# Side-chain swaps in a minibinder against a Halapricum protein

## The starting design

The starting design was a helical minibinder of 71 residues, set against the strands and loops of a twin-arginine translocation signal domain-containing protein from Halapricum. All structures and binding effects here were computed, and experiments might show otherwise.

Target sequence: MRRRRFLTGAATGAVVGTAGCIGGEVILTKDEMVPVPPEDGRIFELPSDGDEIEYIARDDRPFSVYVFGSDSALEAYKMYIDEDEETPDDRPSGVDSLSKRTVMLRGSPDELHEASTENKGREPLNVDGTGYLVLDNSNYESDPSANDERLTVQLTLKVVSSTLPI

Starting design: PMSIEEVLDRAMEILNRLKREGDSRFTDDMNVFIIRFLRENYGSPDFLYRVLRQSSERRRALLRVLELLEQ

Computed backbone of the complex, before any changes:
């Protein structure tokens, strides 16, 4: 008991401060169920100083996740979902590595539909400035198979800022 | 009586609270199951029978959410 107190105090003061600075810092965390009405999208702003992103999104219905790398791409998305199928055909795509249609998890008794970062790990965010993650229940790029019913997406999202010395 | 949409809204709020409180029973998979189960079965004549037929873990989680929905 007395040794533990002394060791904790000495080790914490010298080592932890230095070691705590060598990894990335999580600057955004979401871990919640998120409602997405039919014909709509739920938008999450990604901090402009984020360097890496990790997400897992699950529901019992299929949907799409987009990551837009600019305000203009996000505004074009909003235009298309608000203006119906009469909008111009040229729609901004999301960031290719991060924007995904869900896949059904085979062998699951729950018939889960999931979109995630590669291997459910951290990926480069590769966005200059503010990015946007969208949980999409519209017909923006996909077959509208699920967009006439509300989603309740279980979202886990983290954004990491590099804190490594240059 | 509450609409199914109102039930699902309240259930989602309950599940998010329970997760914030650190209740380890309410994993991502459990929460997706609970919402689907309510969507498919709430208000049916067989509802309570279908709850009671669930595995012990799922049944206890469902019953907790149902208890909180009645408040």
């Amino acid at each position: 008991m007395r040794r533990r107190r002394f060791l904790t105090g000495a080790a914490t003061g010298a080592v932890v401060g230095t070691a705590g600075c060598i990894g990335g810092e999580v600057i955004l965390t979401k871990d919640e169920m998120v409602p997405v009405p039919p014909e709509d999208g739920r938008i999450f702003e990604l901090p402009s100083d984020g360097d890496e992103i990790e997400y897992i999104a699950r529901d019992d219905r299929p949907f799409s996740v987009y990551v837009f790398g600019s305000d203009s791409a996000l505004e074009a998305y909003k235009m298309y979902i608000d203006e119906d199928e009469e909008t111009p055909d040229d729609r901004p795509s999301g960031v290719d590595s991060l924007s995904k249609r869900t896949v059904m998890l085979r062998g699951s008794p729950d018939e889960l539909h999931e979109a995630s970062t590669e291997n459910k790990g951290r990926e480069p965010l590769n966005v200059d400035g503010t990015g946007y993650l969208v949980l999409d229940n519209s017909n923006y790029e996909s077959d509208p198979s699920a967009n006439d019913e509300r989603l309740t997406v279980q979202l886990t999202l983290k954004v990491v800022s590099s804190t490594l010395p240059i | 009586p509450m609409s199914i949409e109102e039930v699902l809204d309240r259930a989602m709020e309950i599940l998010n609270r329970l997760k914030r409180e650190g209740d380890s029973r309410f994993t991502d998979d459990m929460n997706v199951f609970i919402i689907r189960f309510l969507r498919e079965n709430y208000g049916s004549p067989d509802f309570l029978y279908r709850v009671l037929r669930q595995s012990s873990e799922r049944r206890r989680a469902l019953l907790r959410v149902l208890e909180l929905l009645e408040q």

On binder helix 1, Met12, Leu15 and Asn16 gathered around target Met33, while binder Asp9 and Lys19 formed salt bridges with target Arg150 and Asp31, respectively. Helix 2 placed Asn31 and Ile35 against the same methionine, and Val32 against target Asp59, Asp60 and Leu112. Further salt bridges joined binder Asp29 to target Arg58, binder Arg39 to target Asp60, and binder Arg36 and Arg58 to target Asp110.

Each design was built from, and compared with, the best one so far, called the parent sequence.

## D29Y and V32H

Relative to the starting design, the D29Y and V32H variant was predicted to bind far worse. Both swaps lay in helix 2, removing the charge paired with target Arg58 and putting a larger, polar ring where valine had met target Leu112. The design could not be placed reliably, and neither swap could be singled out.

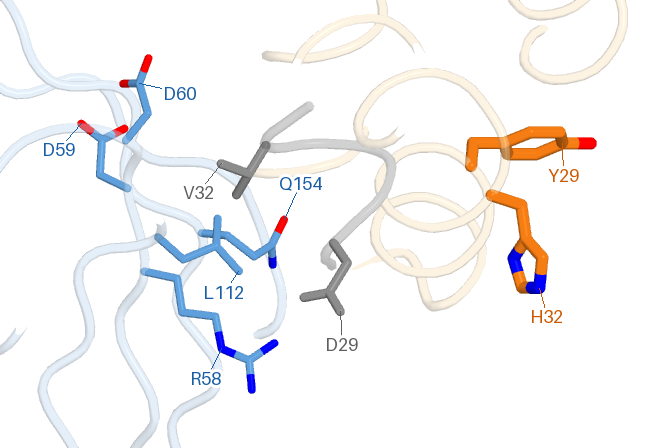
D29Y and V32H overlaid on the parent pose near target Arg58, Asp60 and Leu112, with old side chains gray, new ones orange and target residues blue. Throughout, dashed lines are the polar contacts of just the one model drawn; some don't hold up in repeat predictions, and the text doesn't count them.

## I35S and R39G

I35S with R39G was a large loss for predicted binding. Binder Ile35 had rested against target Met33 and Thr152, and binder Arg39 had paired with target Asp60. No dependable pose emerged, but serine offers little nonpolar surface, and glycine both lacks the charge and tends to loosen a helix.

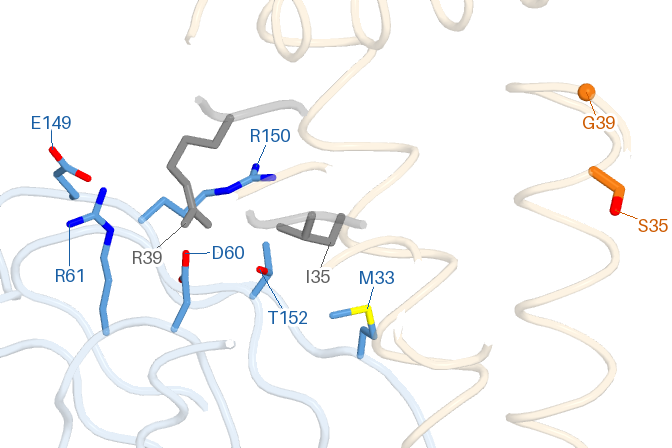
I35S and R39G overlaid on the parent pose near target Met33, Asp60 and Thr152.

## N31M and F33K

With N31M and F33K, the design ranked below the parent sequence in predicted binding. Binder Asn31 had contacted target Met33, whereas binder Phe33 had only grazed target Asp110. The new placement was uncertain, and the old contacts did not readily explain the decline.

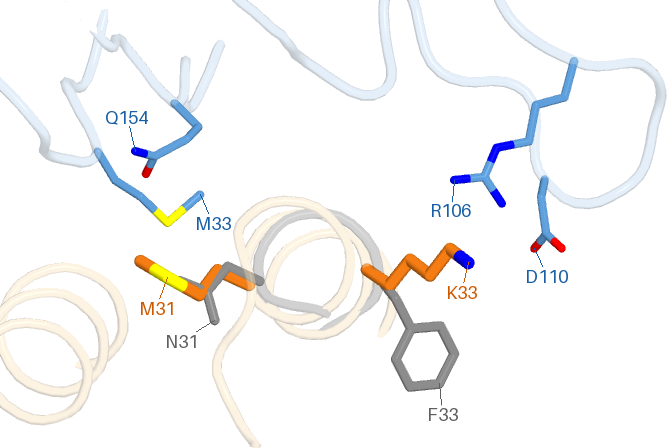
N31M and F33K with target Met33, Arg106, Asp110 and Gln154.

## L15I and I35S

Against the target, L15I and I35S made for a far worse predicted binder. The original side chains had approached target Met33 from separate helices. Trading isoleucine for a small, polar serine may have thinned that hydrophobic cover, although the pose was unresolved and the swaps were not separated.

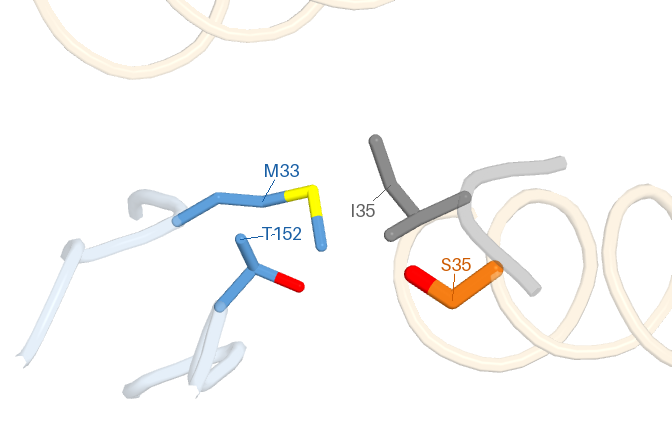
I35S overlaid on the parent pose beside target Met33 and Thr152.

## I4R and N31P

I4R with N31P strengthened the modelled association with the target. Binder position 4 made no steady contact before or after, and binder Pro31 took over the contact with target Met33. Proline may have suited both that nonpolar neighbour and its place near the start of helix 2. Binder Asp28 also ceased to lie near the like charge of target Asp31, although binder Leu15 and Lys19 lost some packing. Both swaps entered the parent sequence.

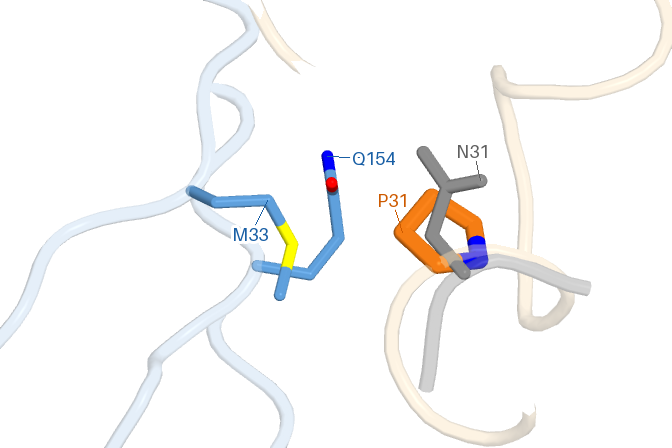
N31P beside target Met33 and Gln154.

## D9E and R36K

Relative to the parent sequence, the D9E and R36K design was predicted to bind about the same. Binder Glu9 only brushed target Arg150, where aspartate had formed a salt bridge. Binder Lys36 stayed against target Asp60 and hydrogen-bonded to the backbone of target Asp110, without arginine's salt bridge. Keeping both charges may have been enough. The parent sequence was retained.

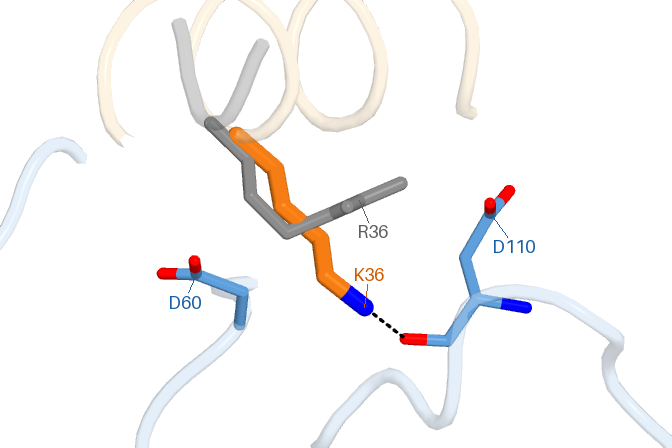
R36K with target Asp60 and Asp110.

## M12I and D29Y

M12I with D29Y was a large gain for predicted binding. Binder Ile12 met target Pro35 and Thr152, where methionine had met target Met33 and Pro35. Binder Tyr29 exchanged a salt bridge for packing along target Arg58, Leu105 and Leu112, a largely nonpolar surface that plausibly suited a ring. Binder Asp28 took up the pairing with target Arg58 and made a backbone hydrogen bond to target Gln154.

Both swaps were carried forward. In hindsight, V32H became the likelier cause of the first design's decline, though the background had changed.

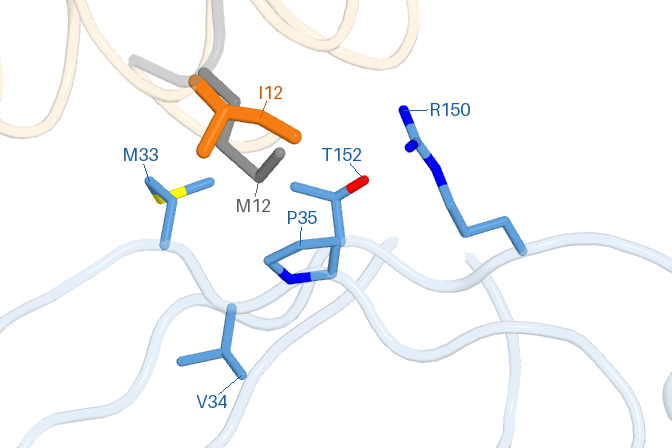
M12I with target Met33, Pro35 and Thr152.

## N16Q and Y29E

With N16Q and Y29E, the design fell far below the parent sequence in predicted binding. Binder Asn16 had hydrogen-bonded to the backbone of target Met33, an interaction likely sensitive to side-chain length. Glutamate at binder position 29 offered a charge for target Arg58 but no ring for the nearby leucines. Without a trustworthy pose, either swap could have been responsible.

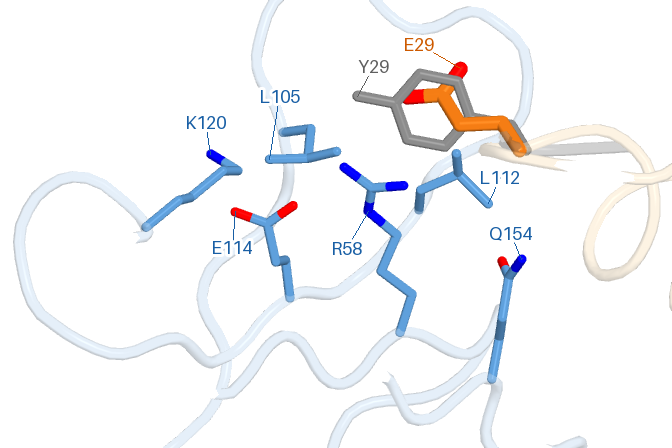
Y29E with target Arg58, Leu105 and Leu112.

## D9K and R58P

D9K and R58P made for a much poorer predicted binder. Binder Asp9 had paired with target Arg150, and binder Arg58 with target Asp110. The new arrangement was uncertain, but lysine could have repelled the target arginine, while proline removed a charge and may have distorted helix 4.

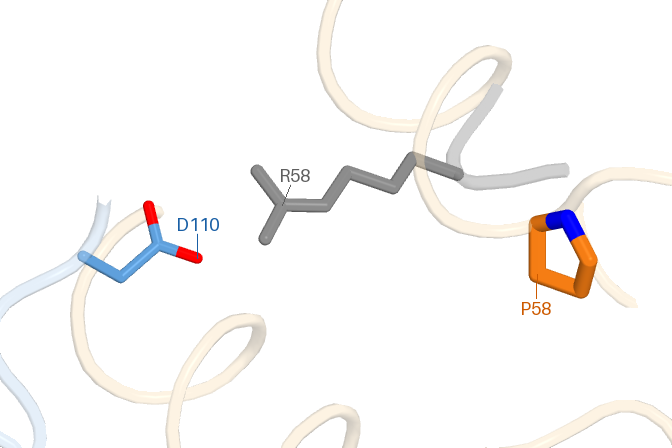
R58P overlaid on the parent pose beside target Asp110.

## I12M and D28T

I12M with D28T greatly weakened the computed association. Binder Met12 returned to target Met33 and Pro35, giving up target Thr152. In the binder loop, Thr28 only skimmed target Arg58 and Gln154, losing the salt bridge and backbone hydrogen bond. This fitted a preference for a branched side chain at binder position 12, but the loop swap may also have contributed.

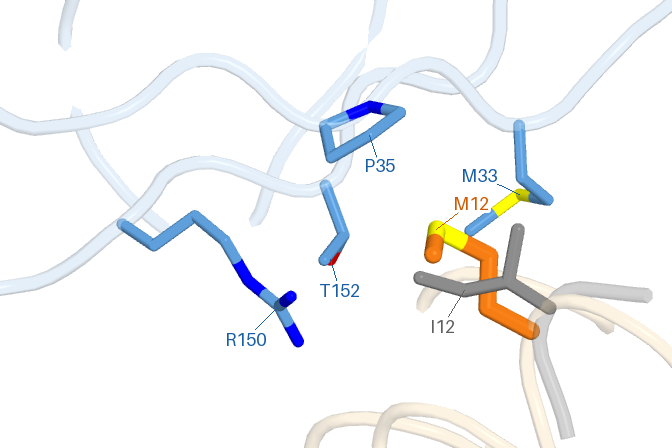
I12M with target Met33, Pro35 and Thr152.

## N16V and R39A

Relative to the parent sequence, the N16V and R39A design was expected to bind far worse. Valine could not supply the side-chain hydrogen bond that asparagine offered the backbone of target Met33, and alanine had no charge for target Asp60. No reliable pose was found, so these losses were inferred from chemistry.

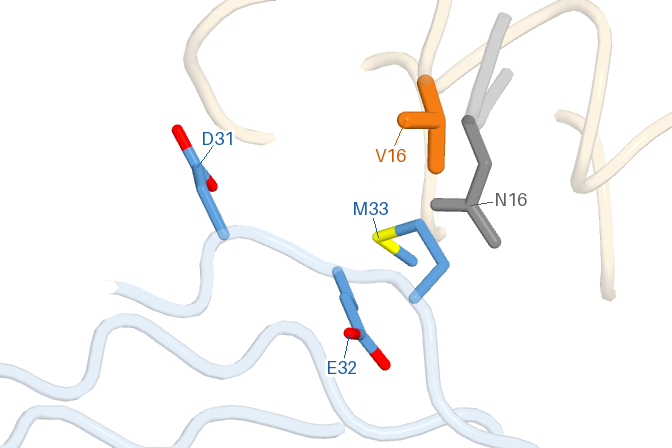
N16V beside target Asp31, Glu32 and Met33.

## N16Q and K19R

N16Q with K19R was a large loss for modelled binding. Binder Gln16 hydrogen-bonded to the backbone of target Asp31 and Met33 but lacked asparagine's packing against target Glu32 and Met33. Binder Arg19 kept the salt bridge to target Asp31 while losing contact with target Met33. Extra hydrogen bonding apparently did not make up for a looser fit along this strand.

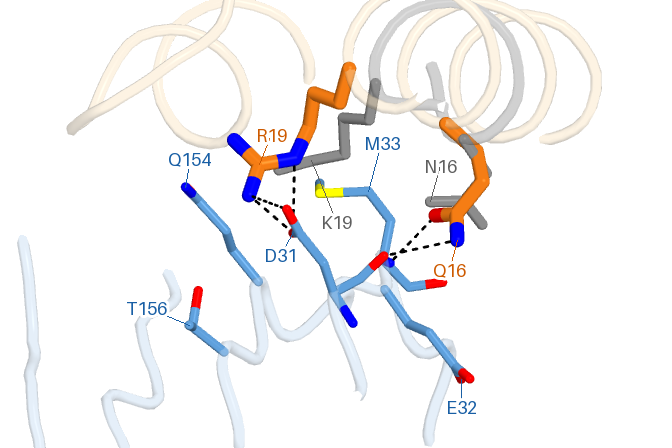
N16Q and K19R with target Asp31, Glu32 and Met33.

## Y29D and R39T

With Y29D and R39T, the design ranked far below the parent sequence as a predicted binder. Of tyrosine's partners, binder Asp29 retained only target Leu112, and it did not recover its original salt bridge. Binder Thr39 made no lasting contact. Binder Arg36 paired with target Asp60 in its stead, which seemingly did not offset the losses.

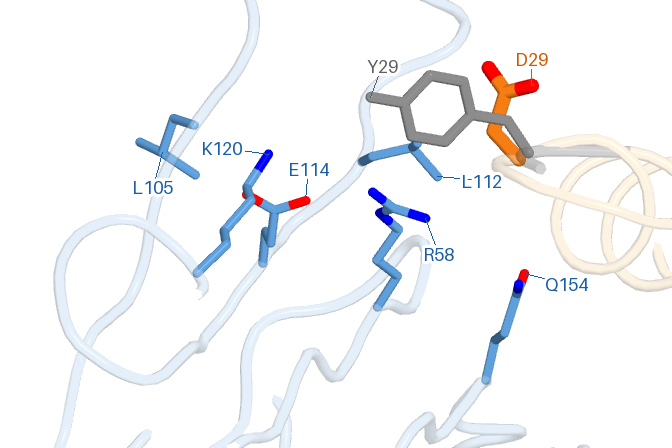
Y29D with target Arg58, Leu105 and Leu112.

## V32L and I35Y

V32L and I35Y made for a worse predicted binder. Binder Leu32 reached target Gln154 but left target Asp59 and Asp60. Binder Tyr35 lay against target Met33 and Thr152 and hydrogen-bonded to target Arg150 and Thr152. Despite these additions, the larger side chains may have kept helix 2 from seating as closely.

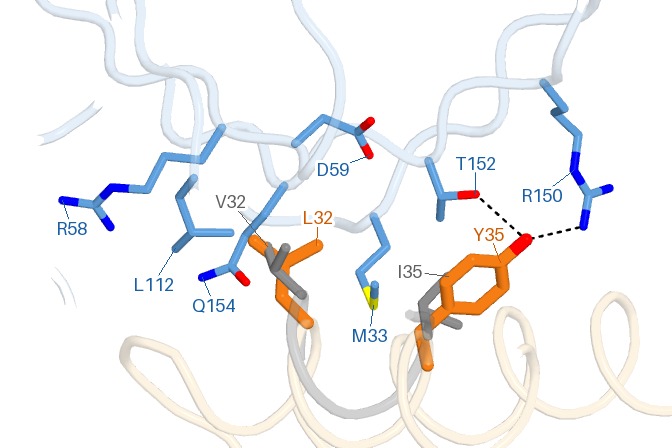
V32L and I35Y with target Met33, Leu112, Arg150, Thr152 and Gln154.

## K19R and R36K

K19R with R36K left the predicted association essentially unaltered. Binder Arg19 still paired with target Asp31. Binder Lys36 kept its contact with target Asp60 and its hydrogen bond to the backbone of target Asp110, though not the salt bridge. This tolerance pointed to N16Q as the likelier liability in its earlier pairing with K19R. Neither swap was adopted.

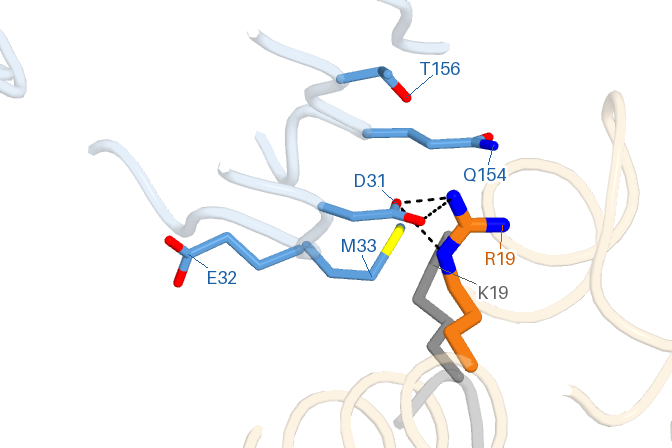
K19R with target Asp31, Met33 and Gln154.

## I12M and P31T

The I12M and P31T design was predicted to bind far worse than the parent sequence. Binder Ile12 had fitted against target Pro35 and Thr152, and binder Pro31 against target Met33 and Gln154. The resulting pose was doubtful, but a flexible methionine and a more polar threonine may have served this patch less well.

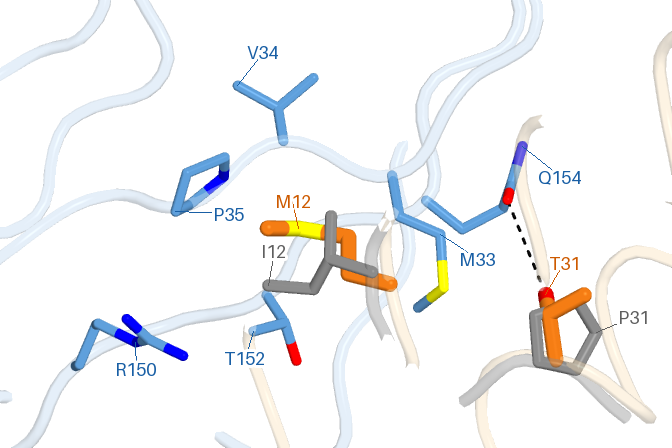
I12M and P31T with target Met33, Pro35, Thr152 and Gln154.

## N16K and R36H

N16K with R36H was a large loss for computed binding. Lysine replaced the short amide that had engaged the backbone of target Met33. Histidine, shorter than arginine and mostly neutral, was probably a poor match for target Asp60 and Asp110. The design found no well-defined placement in which to check either explanation.

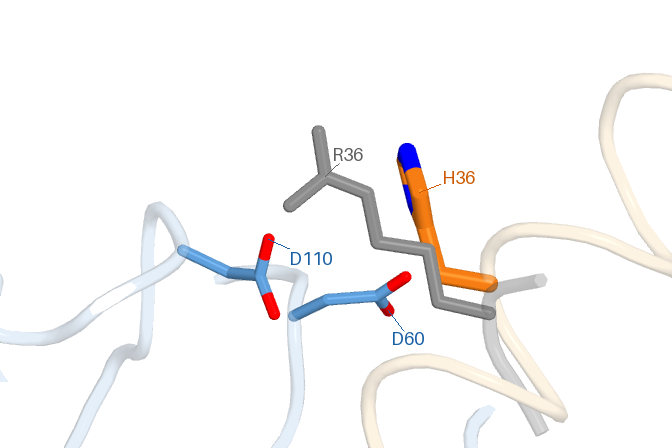
R36H with target Asp60 and Asp110.

## L15I and D28H

With L15I and D28H, the design ranked above the parent sequence in predicted binding. Binder Ile15 stayed against target Met33, while binder His28 made only glancing contact with target Arg58 and Gln154. These contacts alone did not explain the gain. It may have arisen nearby, where binder Thr27 gained a hydrogen bond to target Asp31 and binder Ile35 regained target Met33. Both swaps were kept, and I35S now looked the likelier problem in its earlier pairing with L15I.

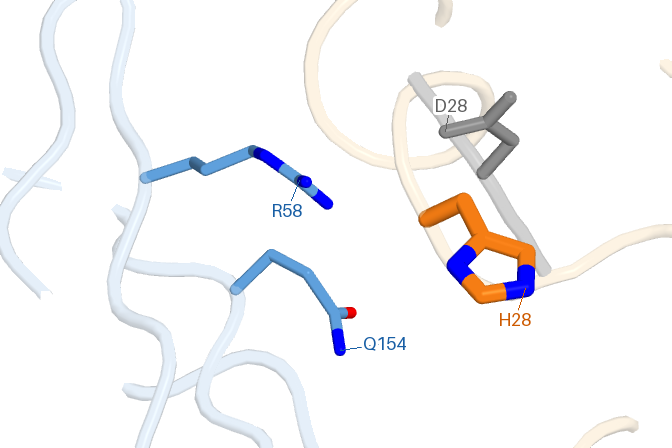
D28H with target Arg58 and Gln154.

## The resulting design and the target's preferences

The best design carried I4R, M12I, L15I, D28H, D29Y and N31P. It was predicted to bind far better than the starting design, and its interface was modelled with confidence.

Final design: PMSREEVLDRAIEIINRLKREGDSRFTHYMPVFIIRFLRENYGSPDFLYRVLRQSSERRRALLRVLELLEQ

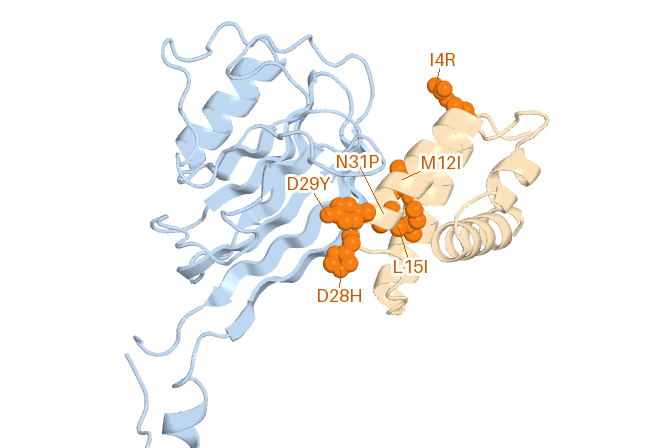
The final complex, with the target pale blue, the binder pale orange and side chains that differ from the start as orange spheres.

Because swaps came in pairs, preferences at single positions remained inferences. The predictions favored compact nonpolar side chains around target Met33, Pro35 and Thr152, supplied by binder Ile12, Ile15, Pro31 and Ile35, with binder Asn16 hydrogen-bonded to the strand backbone. They also favored an aromatic ring at binder position 29 and a small valine at 32, both against target Arg58 and Leu112.

Around this core, the favored designs kept complementary charges: binder Asp9 for target Arg150, and binder Lys19, Arg39 and Arg58 for target Asp31, Asp60 and Asp110, respectively. Charge-preserving swaps at binder positions 9, 19 and 36 could be tolerated, and the salt bridge from binder position 28 was dispensable. The predictions disfavored designs that replaced binder Asn16 or Arg39, restored methionine at 12 or an acid at 29, enlarged position 32, put serine at 35, or combined a reversed charge at 9 with proline in helix 4.